Interviewer: What surface of the target does this binder cover?

Designer: The target is an immunity protein from Gammaproteobacteria. The binder, a nanobody, covers its N-terminus, a loop, and helical surfaces rich in aromatic and basic side chains.

Interviewer: Here is the target sequence: MIDFKAMIEKERVYDVVSFFAGCTKGIGYPQLDNFFVRYRFNVVSNGELSKVFDEMLRDGVVNFGNKMLVIKGPNWKEPKFVTEKKYGIS

And the starting nanobody: QLQLQESGPGLVKPSETLSLTCTVSGGSVDSSDYYWGWIRQPPGKGLEWIGHINFLDLTKYNPSLENRVTISVDTSKNQFSLKLSSVTAADTAVYYCARGDIDTKTITEESFDYRGQGTLVTVSS

Structure prediction before any mutation:
């Protein structure tokens, strides 16, 4: 079981977004937003999530795929916490 | 009101694949708040966790079964499914589909907050 609460609370917004974009299906932006609302509301309310996401789109780290899912962009890199298999990541 | 309904054949021949579907109503299988799983109870035995899937299609399976189990989601039908290959008489059980909170830390057969009524699957020649 992935500990999403610990991951989202402890990791940089950029690295959390990278994790979700790196999942096989990717993630809908409303689902990504809801995870941050659930565990770390301040980064949503202060505009940090949208700002970081827009920068990641501009920089090619993430992209929109089919059905507007957030997926890997051409400059995507695996976050260190994923490589280290933290939070129950396999 | 959330309802989980198991469906599938009640009789499966040895060496074949057991296939069950869970239809979710009163909620969405695509919700980021939950994971969806399967548990079973062999006759006269306790509950056994089989596995689960979340909205990202991330799966986790009971190690004793993981090489024979596939769980998948069909968001268009609001369903999730179980396939258990190469069945034997030991796989005869009541099978339940279930929902759990995404915040669950430890996975056991008791971690789920809702489950269906169950469906008996008998493996017999």
């Amino acid at each position: 079981m992935i500990d999403f609460k610990a991951m989202i609370e402890k990791e940089r917004v950029y690295d959390v977004v990278s994790f979700f974009a790196g999942c096989t299906k990717g993630i809908g932006y409303p689902q990504l937003d809801n995870f941050f609302v659930r565990y770390r509301f301040n980064v949503v309310s202060n505009g940090e999530l949208s700002k970081v996401f827009d920068e990641m789109l501009r920089d090619g780290v993430v992209n929109f795929g089919n059905k507007m899912l957030v997926i890997k962009g051409p400059n995507w890199k695996e976050p260190k916490f994923v490589t280290e298999k933290k939070y129950g990541i396999s | 009101q959330l309802q989980l309904q198991e469906s599938g054949p009640g009789l499966v021949k040895p060496s074949e694949t057991l296939s069950l579907t869970c239809t979710v109503s009163g909620g969405s299988v695509d919700s980021s708040d939950y994971y969806w799983g399967w548990i079973r109870q062999p006759p006269g035995k306790g509950l056994e966790w089989i596995g689960h899937i979340n909205f990202l299609d991330l799966t986790k399976y009971n190690p004793s079964l993981e090489n024979r189990v596939t769980i998948s989601v069909d968001t268009s039908k609001n369903q999730f499914s179980l396939k258990l290959s190469s069945v034997t008489a030991a796989d005869t059980a009541v099978y339940y589909c279930a929902r759990g909170d995404i915040d669950t830390k430890t996975i056991t057969e008791e971690s789920f907050d809702y489950r269906g009524q169950g469906t008996l699957v008998t493996v017999s020649s």

How should we read the trials?

Designer: All structures and outcomes are computed predictions, untested by experiment. Each trial mutates the template, meaning the best nanobody so far, and is compared with it. Numbering is sequential along each chain, with no antibody scheme.

Interviewer: Is binding lost with Y35F+D57E+D103G?

Designer: Yes, predicted binding declines. In the template, Y35 rests against target M1, D57 pairs with target K25, and D103 forms a salt bridge with target R38 and a hydrogen bond with target Y39. Glycine cannot make those bonds, but the variant has no reliable pose, and no single mutation can be blamed.

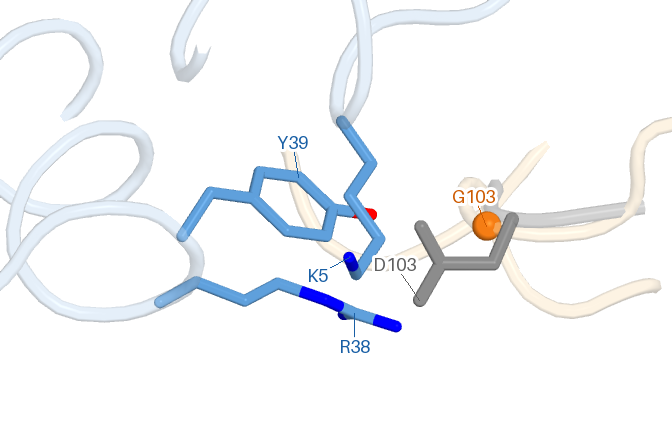
D103G is shown with the old side chain gray, the new residue orange, and target K5, R38 and Y39 blue. These views use one predicted model apiece and draw its polar contacts as dashes; the discussion ignores those that don't recur across predictions.

Interviewer: Could Y35E give the binder a tighter hold on the target?

Designer: No, a much looser hold is predicted, with no dependable placement. The tyrosine, in CDR1, lies against target M1, and a charged glutamate probably makes a poor partner for that greasy methionine.

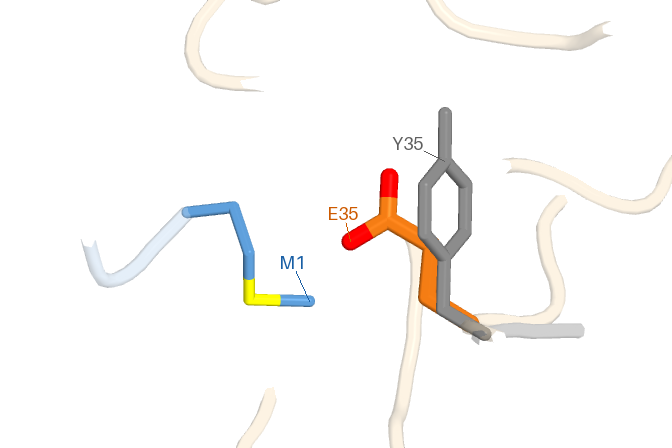
Y35E is shown beside target M1.

Interviewer: What is the expected outcome of L58I+K60D+I107P?

Designer: Binding is likely improved, and this becomes the template. In CDR2, I58 nestles against target I2, which leucine only grazes, and D60 replaces lysine's faint contact with a hydrogen bond to the backbone of target M1. In CDR3, P107 keeps isoleucine's contact with that methionine. The N-terminus seems better held, though the credit cannot be divided.

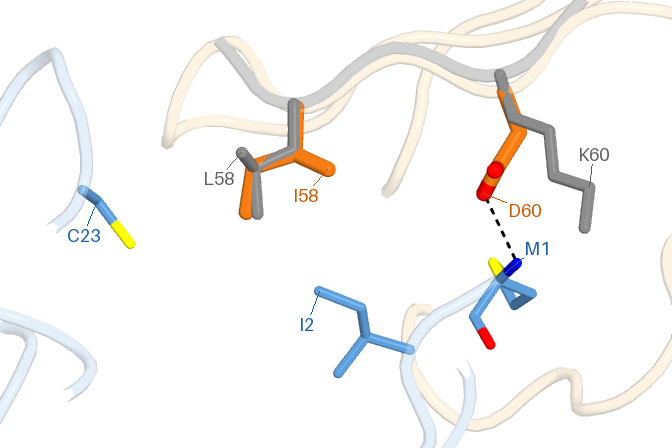
L58I+K60D is shown with target M1, I2 and C23.

Interviewer: Is binding lost with D30I?

Designer: No, predicted binding improves, so D30I is carried forward. In CDR1, the template's aspartate has a salt bridge to target K25 and a backbone hydrogen bond to target Q31. Isoleucine trades these for packing against that glutamine. Nonpolar contact may suit this spot better, although contacts also shift elsewhere: binder L56 moves from target F4 to F35, and binder D60 now leans on target M1 without its hydrogen bond.

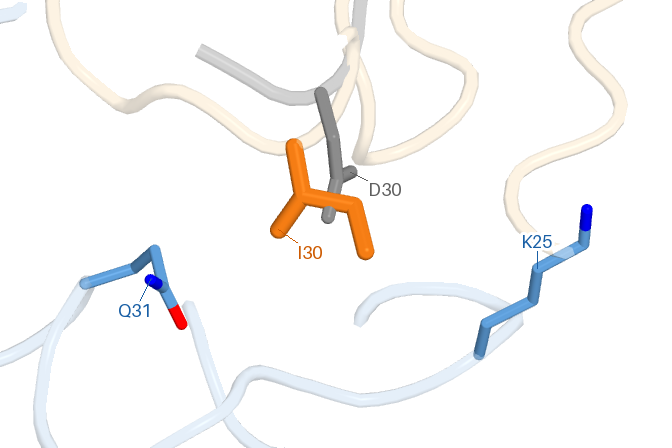
D30I is shown with target K25 and Q31.

Interviewer: Could Y35I+D60T+D103Q tighten the hold?

Designer: No, the modelled hold is far looser. These mutations replace side chains lying against target M1 and remove a charge paired with target R38. The variant cannot be placed with confidence, so each mutation's share is unclear.

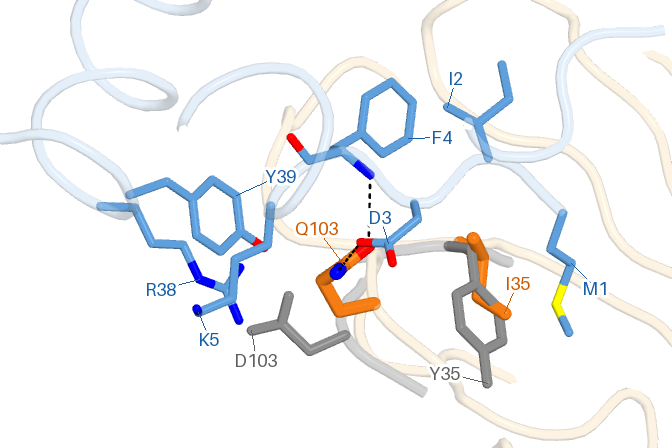
Y35I+D103Q is shown with target M1, I2, D3, F4, K5, R38 and Y39.

Interviewer: How is D60F expected to compare with the template?

Designer: Binding is likely much impaired. Phenylalanine keeps aspartate's contact with target M1 and also reaches target I2, but binder L56 loses target I27 and F35, and binder I30 stops packing against target Q31. The ring may disturb the fit elsewhere.

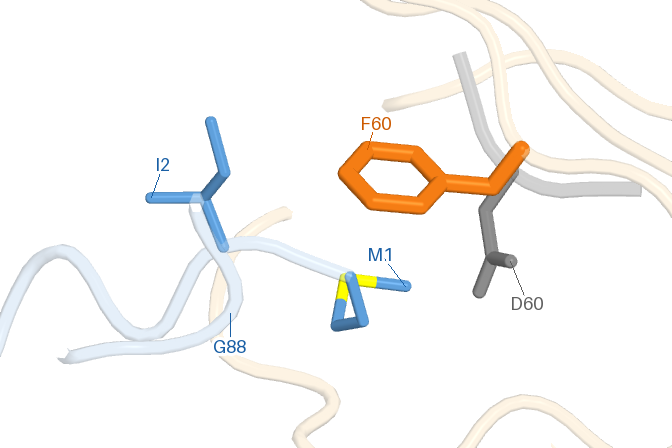
D60F is shown with target M1, I2 and G88.

Interviewer: Is binding lost with I30H?

Designer: Yes, predicted binding falls sharply. Histidine hydrogen-bonds to target Q31 where isoleucine packs against it, and binder L56 again loses target I27 and F35. The polar bonds apparently fail to repay the lost packing.

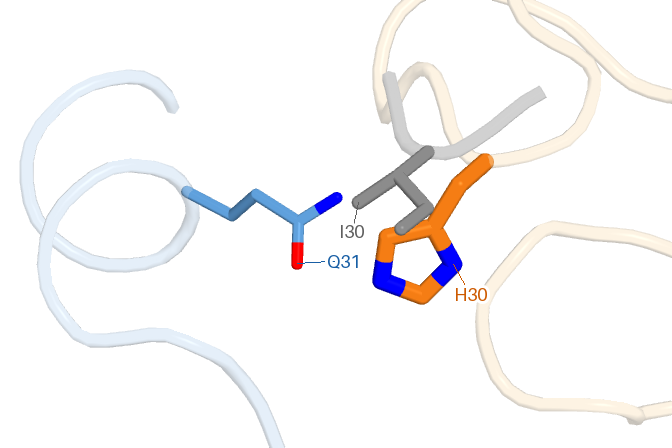
I30H is shown beside target Q31.

Interviewer: Could L56E give a tighter hold?

Designer: No, a far looser one is expected, and no convincing pose emerges. This CDR2 leucine sits among target F20, I27 and F35. Burying a charge in such a hydrophobic patch is probably costly.

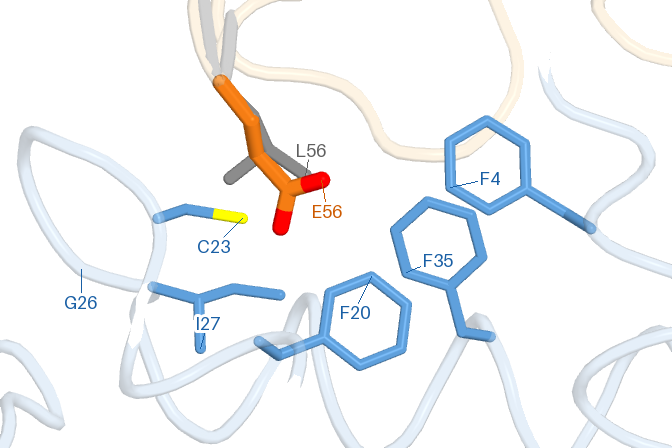
L56E, laid onto the template's pose, is shown with target F4, F20, C23, G26, I27 and F35.

Interviewer: What is the expected outcome of D60E?

Designer: Binding is likely comparable, so the template keeps D60. Glutamate preserves the contact with target M1 and adds a hydrogen bond to its backbone. Either acid seems to fit.

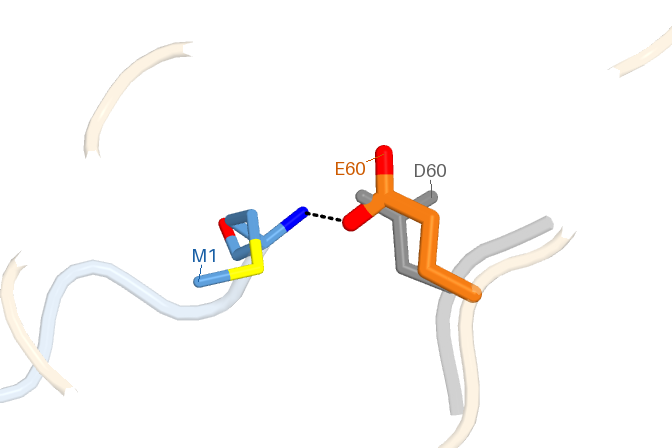
D60E is shown beside target M1.

Interviewer: Is binding lost with K105V?

Designer: No, it is predicted to be preserved, and the template stays. In CDR3, valine sits against target M1, which lysine merely brushes. Hydrogen bonds appear elsewhere, but binder Y35 loses its contact with that methionine, so the changes may cancel.

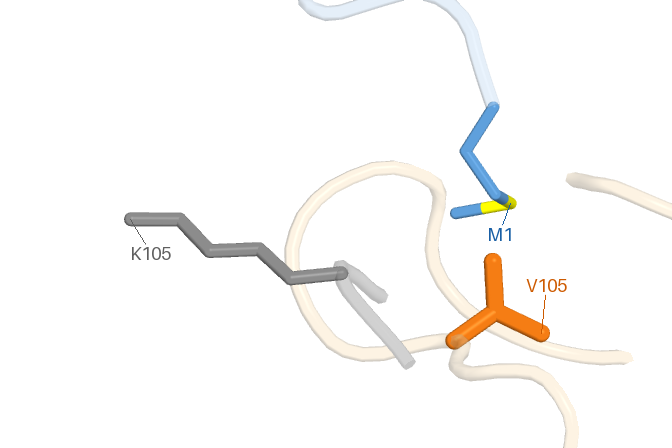
K105V is shown beside target M1, with the old binder laid onto the new pose.

Interviewer: Could D33N strengthen the hold?

Designer: No, the computed hold stays similar, and D33 remains. At this CDR1 position, a salt bridge to target R38 becomes a hydrogen bond, suggesting that a neutral polar partner is enough here.

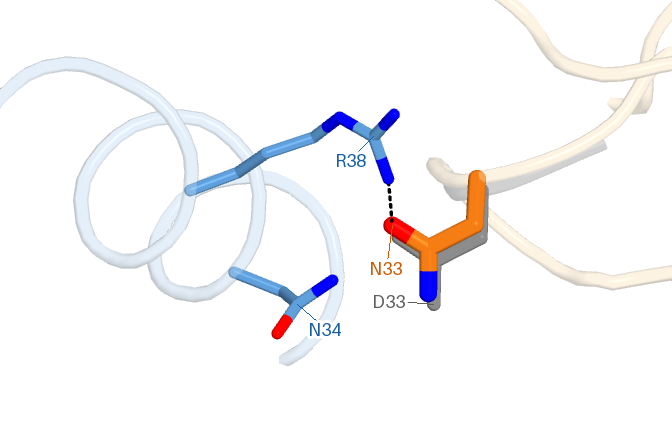
D33N is shown with target N34 and R38.

Interviewer: What is expected of D60W relative to the template?

Designer: Binding is likely far weaker. Tryptophan only skims target M1, where aspartate sits closely. Binder I30 also loses its packing with target Q31, and binder L56 with target F35. As with phenylalanine, a bulky ring may unsettle the interface.

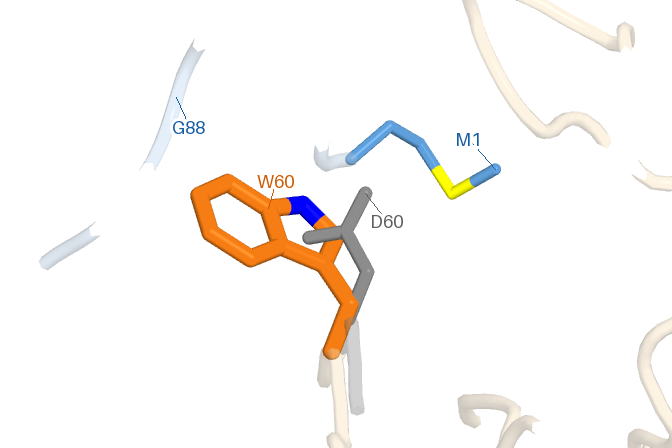
D60W is shown with target M1 and G88.

Interviewer: Is binding lost with S32T?

Designer: No, the prediction is a gain, and S32T joins the template. In CDR1, serine lies against target F35, while threonine also reaches target Q31 and N34. Its extra methyl group plausibly fills space along the helix.

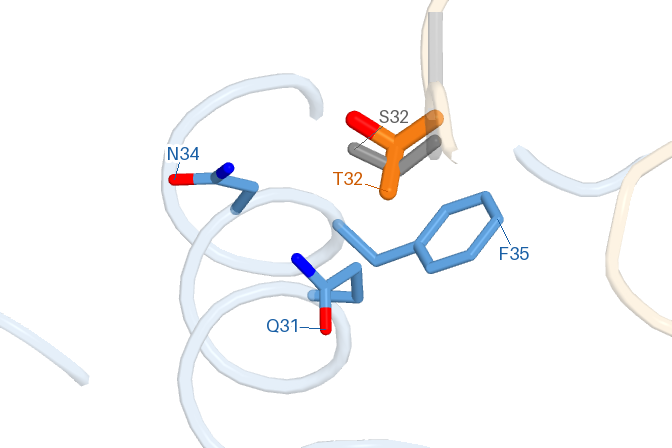
S32T is shown with target Q31, N34 and F35.

Interviewer: Could L56E tighten the hold of this updated template?

Designer: No, the predicted hold is again far looser, with no trustworthy pose. Leucine now touches target C23 as well as F20, I27 and F35, surroundings that still seem hostile to a charge.

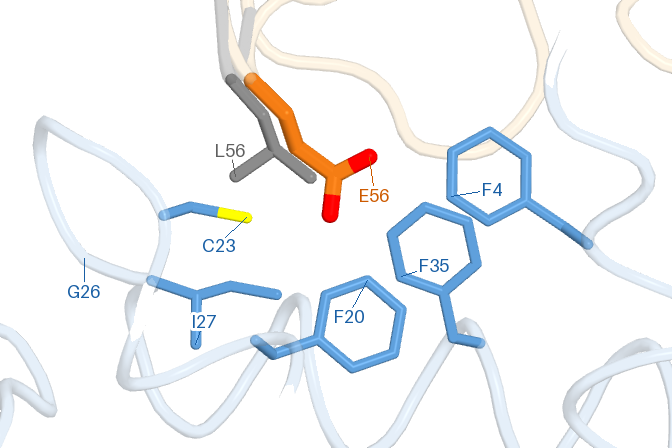
L56E, laid onto the updated template's pose, is shown with target F4, F20, C23, G26, I27 and F35.

Interviewer: What is the expected outcome of D103Q?

Designer: Binding is likely severely impaired. In CDR3, glutamine still rests against target Y39, but lacks aspartate's hydrogen bond to it and the salt bridge to target R38. Unlike binder position 33, this site appears to need its carboxylate, though glutamine's extra length may also matter.

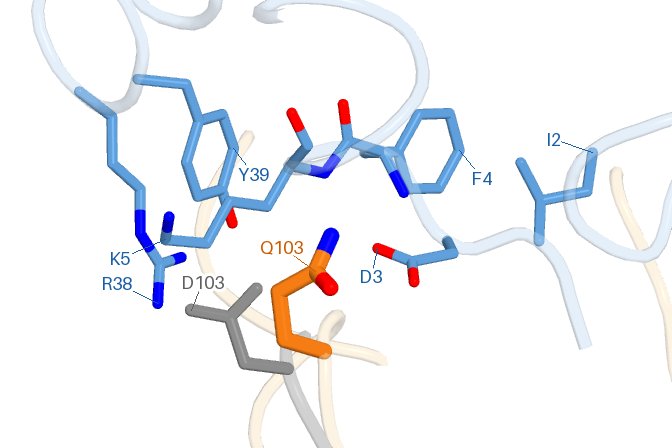
D103Q is shown with target I2, D3, F4, K5, R38 and Y39.

Interviewer: Is binding lost with Y35D?

Designer: Yes, modelled binding drops steeply, and the binder's placement is uncertain. As with glutamate, an acid seems unable to replace the ring lying against target M1.

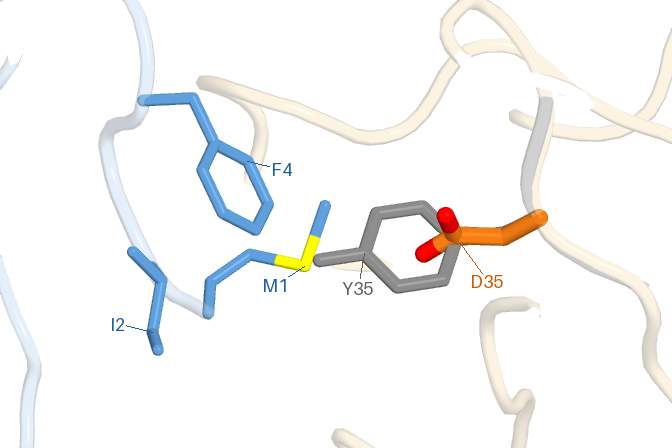
Y35D, laid onto the template's pose, is shown with target M1, I2 and F4.

Interviewer: Could Y35L+D101Y+D103S give a tighter hold?

Designer: No, a much looser hold is predicted, without a credible pose. The binder gives up the ring against target M1 and the CDR3 acids paired with target R38. Any of these losses could contribute.

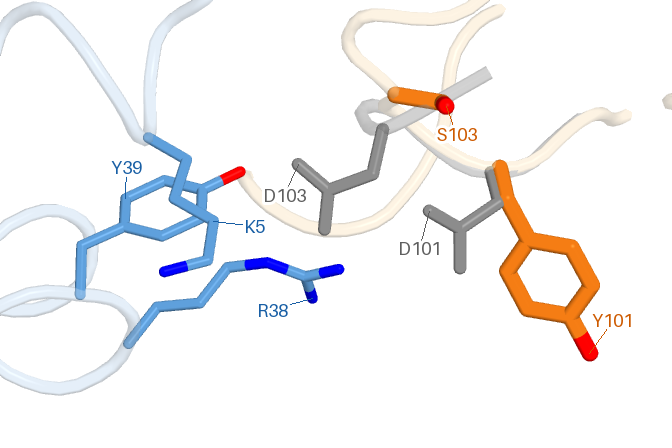
D101Y+D103S, laid onto the template's pose, is shown with target K5, R38 and Y39.

Interviewer: How is L56Y expected to compare with the template?

Designer: Binding is likely much worse, and the variant has no reliable placement. Tyrosine is uncharged, but may be too large or too polar for leucine's niche among target F20, C23, I27 and F35.

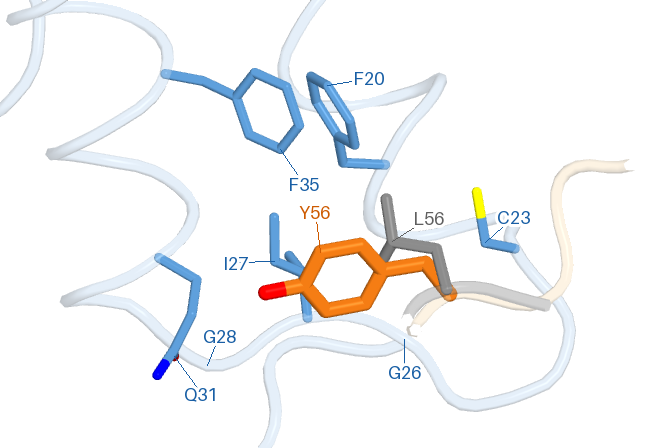
L56Y is shown with target F20, C23, G26, I27, G28, Q31 and F35.

Interviewer: Which design comes out best overall?

Designer: The one carrying D30I+S32T+L58I+K60D+I107P. It is predicted to bind far better than the start, with a confidently modelled interface.

Its sequence is: QLQLQESGPGLVKPSETLSLTCTVSGGSVISTDYYWGWIRQPPGKGLEWIGHINFLDITDYNPSLENRVTISVDTSKNQFSLKLSSVTAADTAVYYCARGDIDTKTPTEESFDYRGQGTLVTVSS

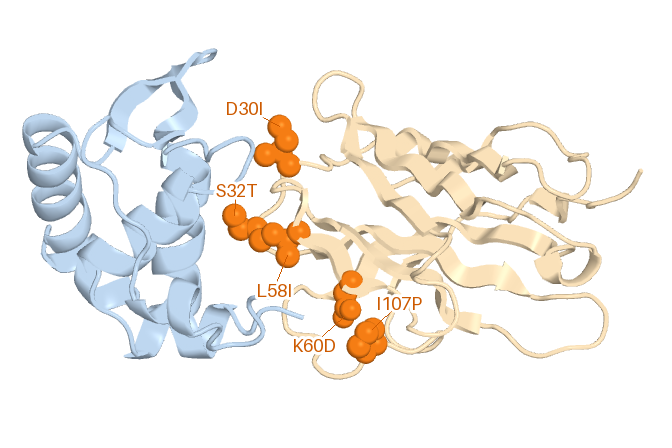
The whole final complex is shown with the target pale blue, the binder pale orange, and side chains that differ from the start as orange spheres.

Interviewer: What does this target want from a binder?

Designer: The predictions favor close packing around target Q31 and the hydrophobic patch of target F20, I27 and F35. On the binder, that means isoleucine at 30, threonine at 32 and leucine at 56, beside the unvaried F55.

They also favor binder D103 facing target R38 and Y39. Binder D33 and D101 pair with the same arginine, and binder D57 with target K25. Position 33 tolerates asparagine, while 57 and 101 are never mutated alone.

At the target's N-terminus, the predictions favor tyrosine at binder position 35 and an acid at 60, with binder I58 and P107 supported only as part of a combination. They argue against acids at 35, bulky aromatics at 60, histidine at 30, glutamate or tyrosine at 56, and giving up the aspartate at 103.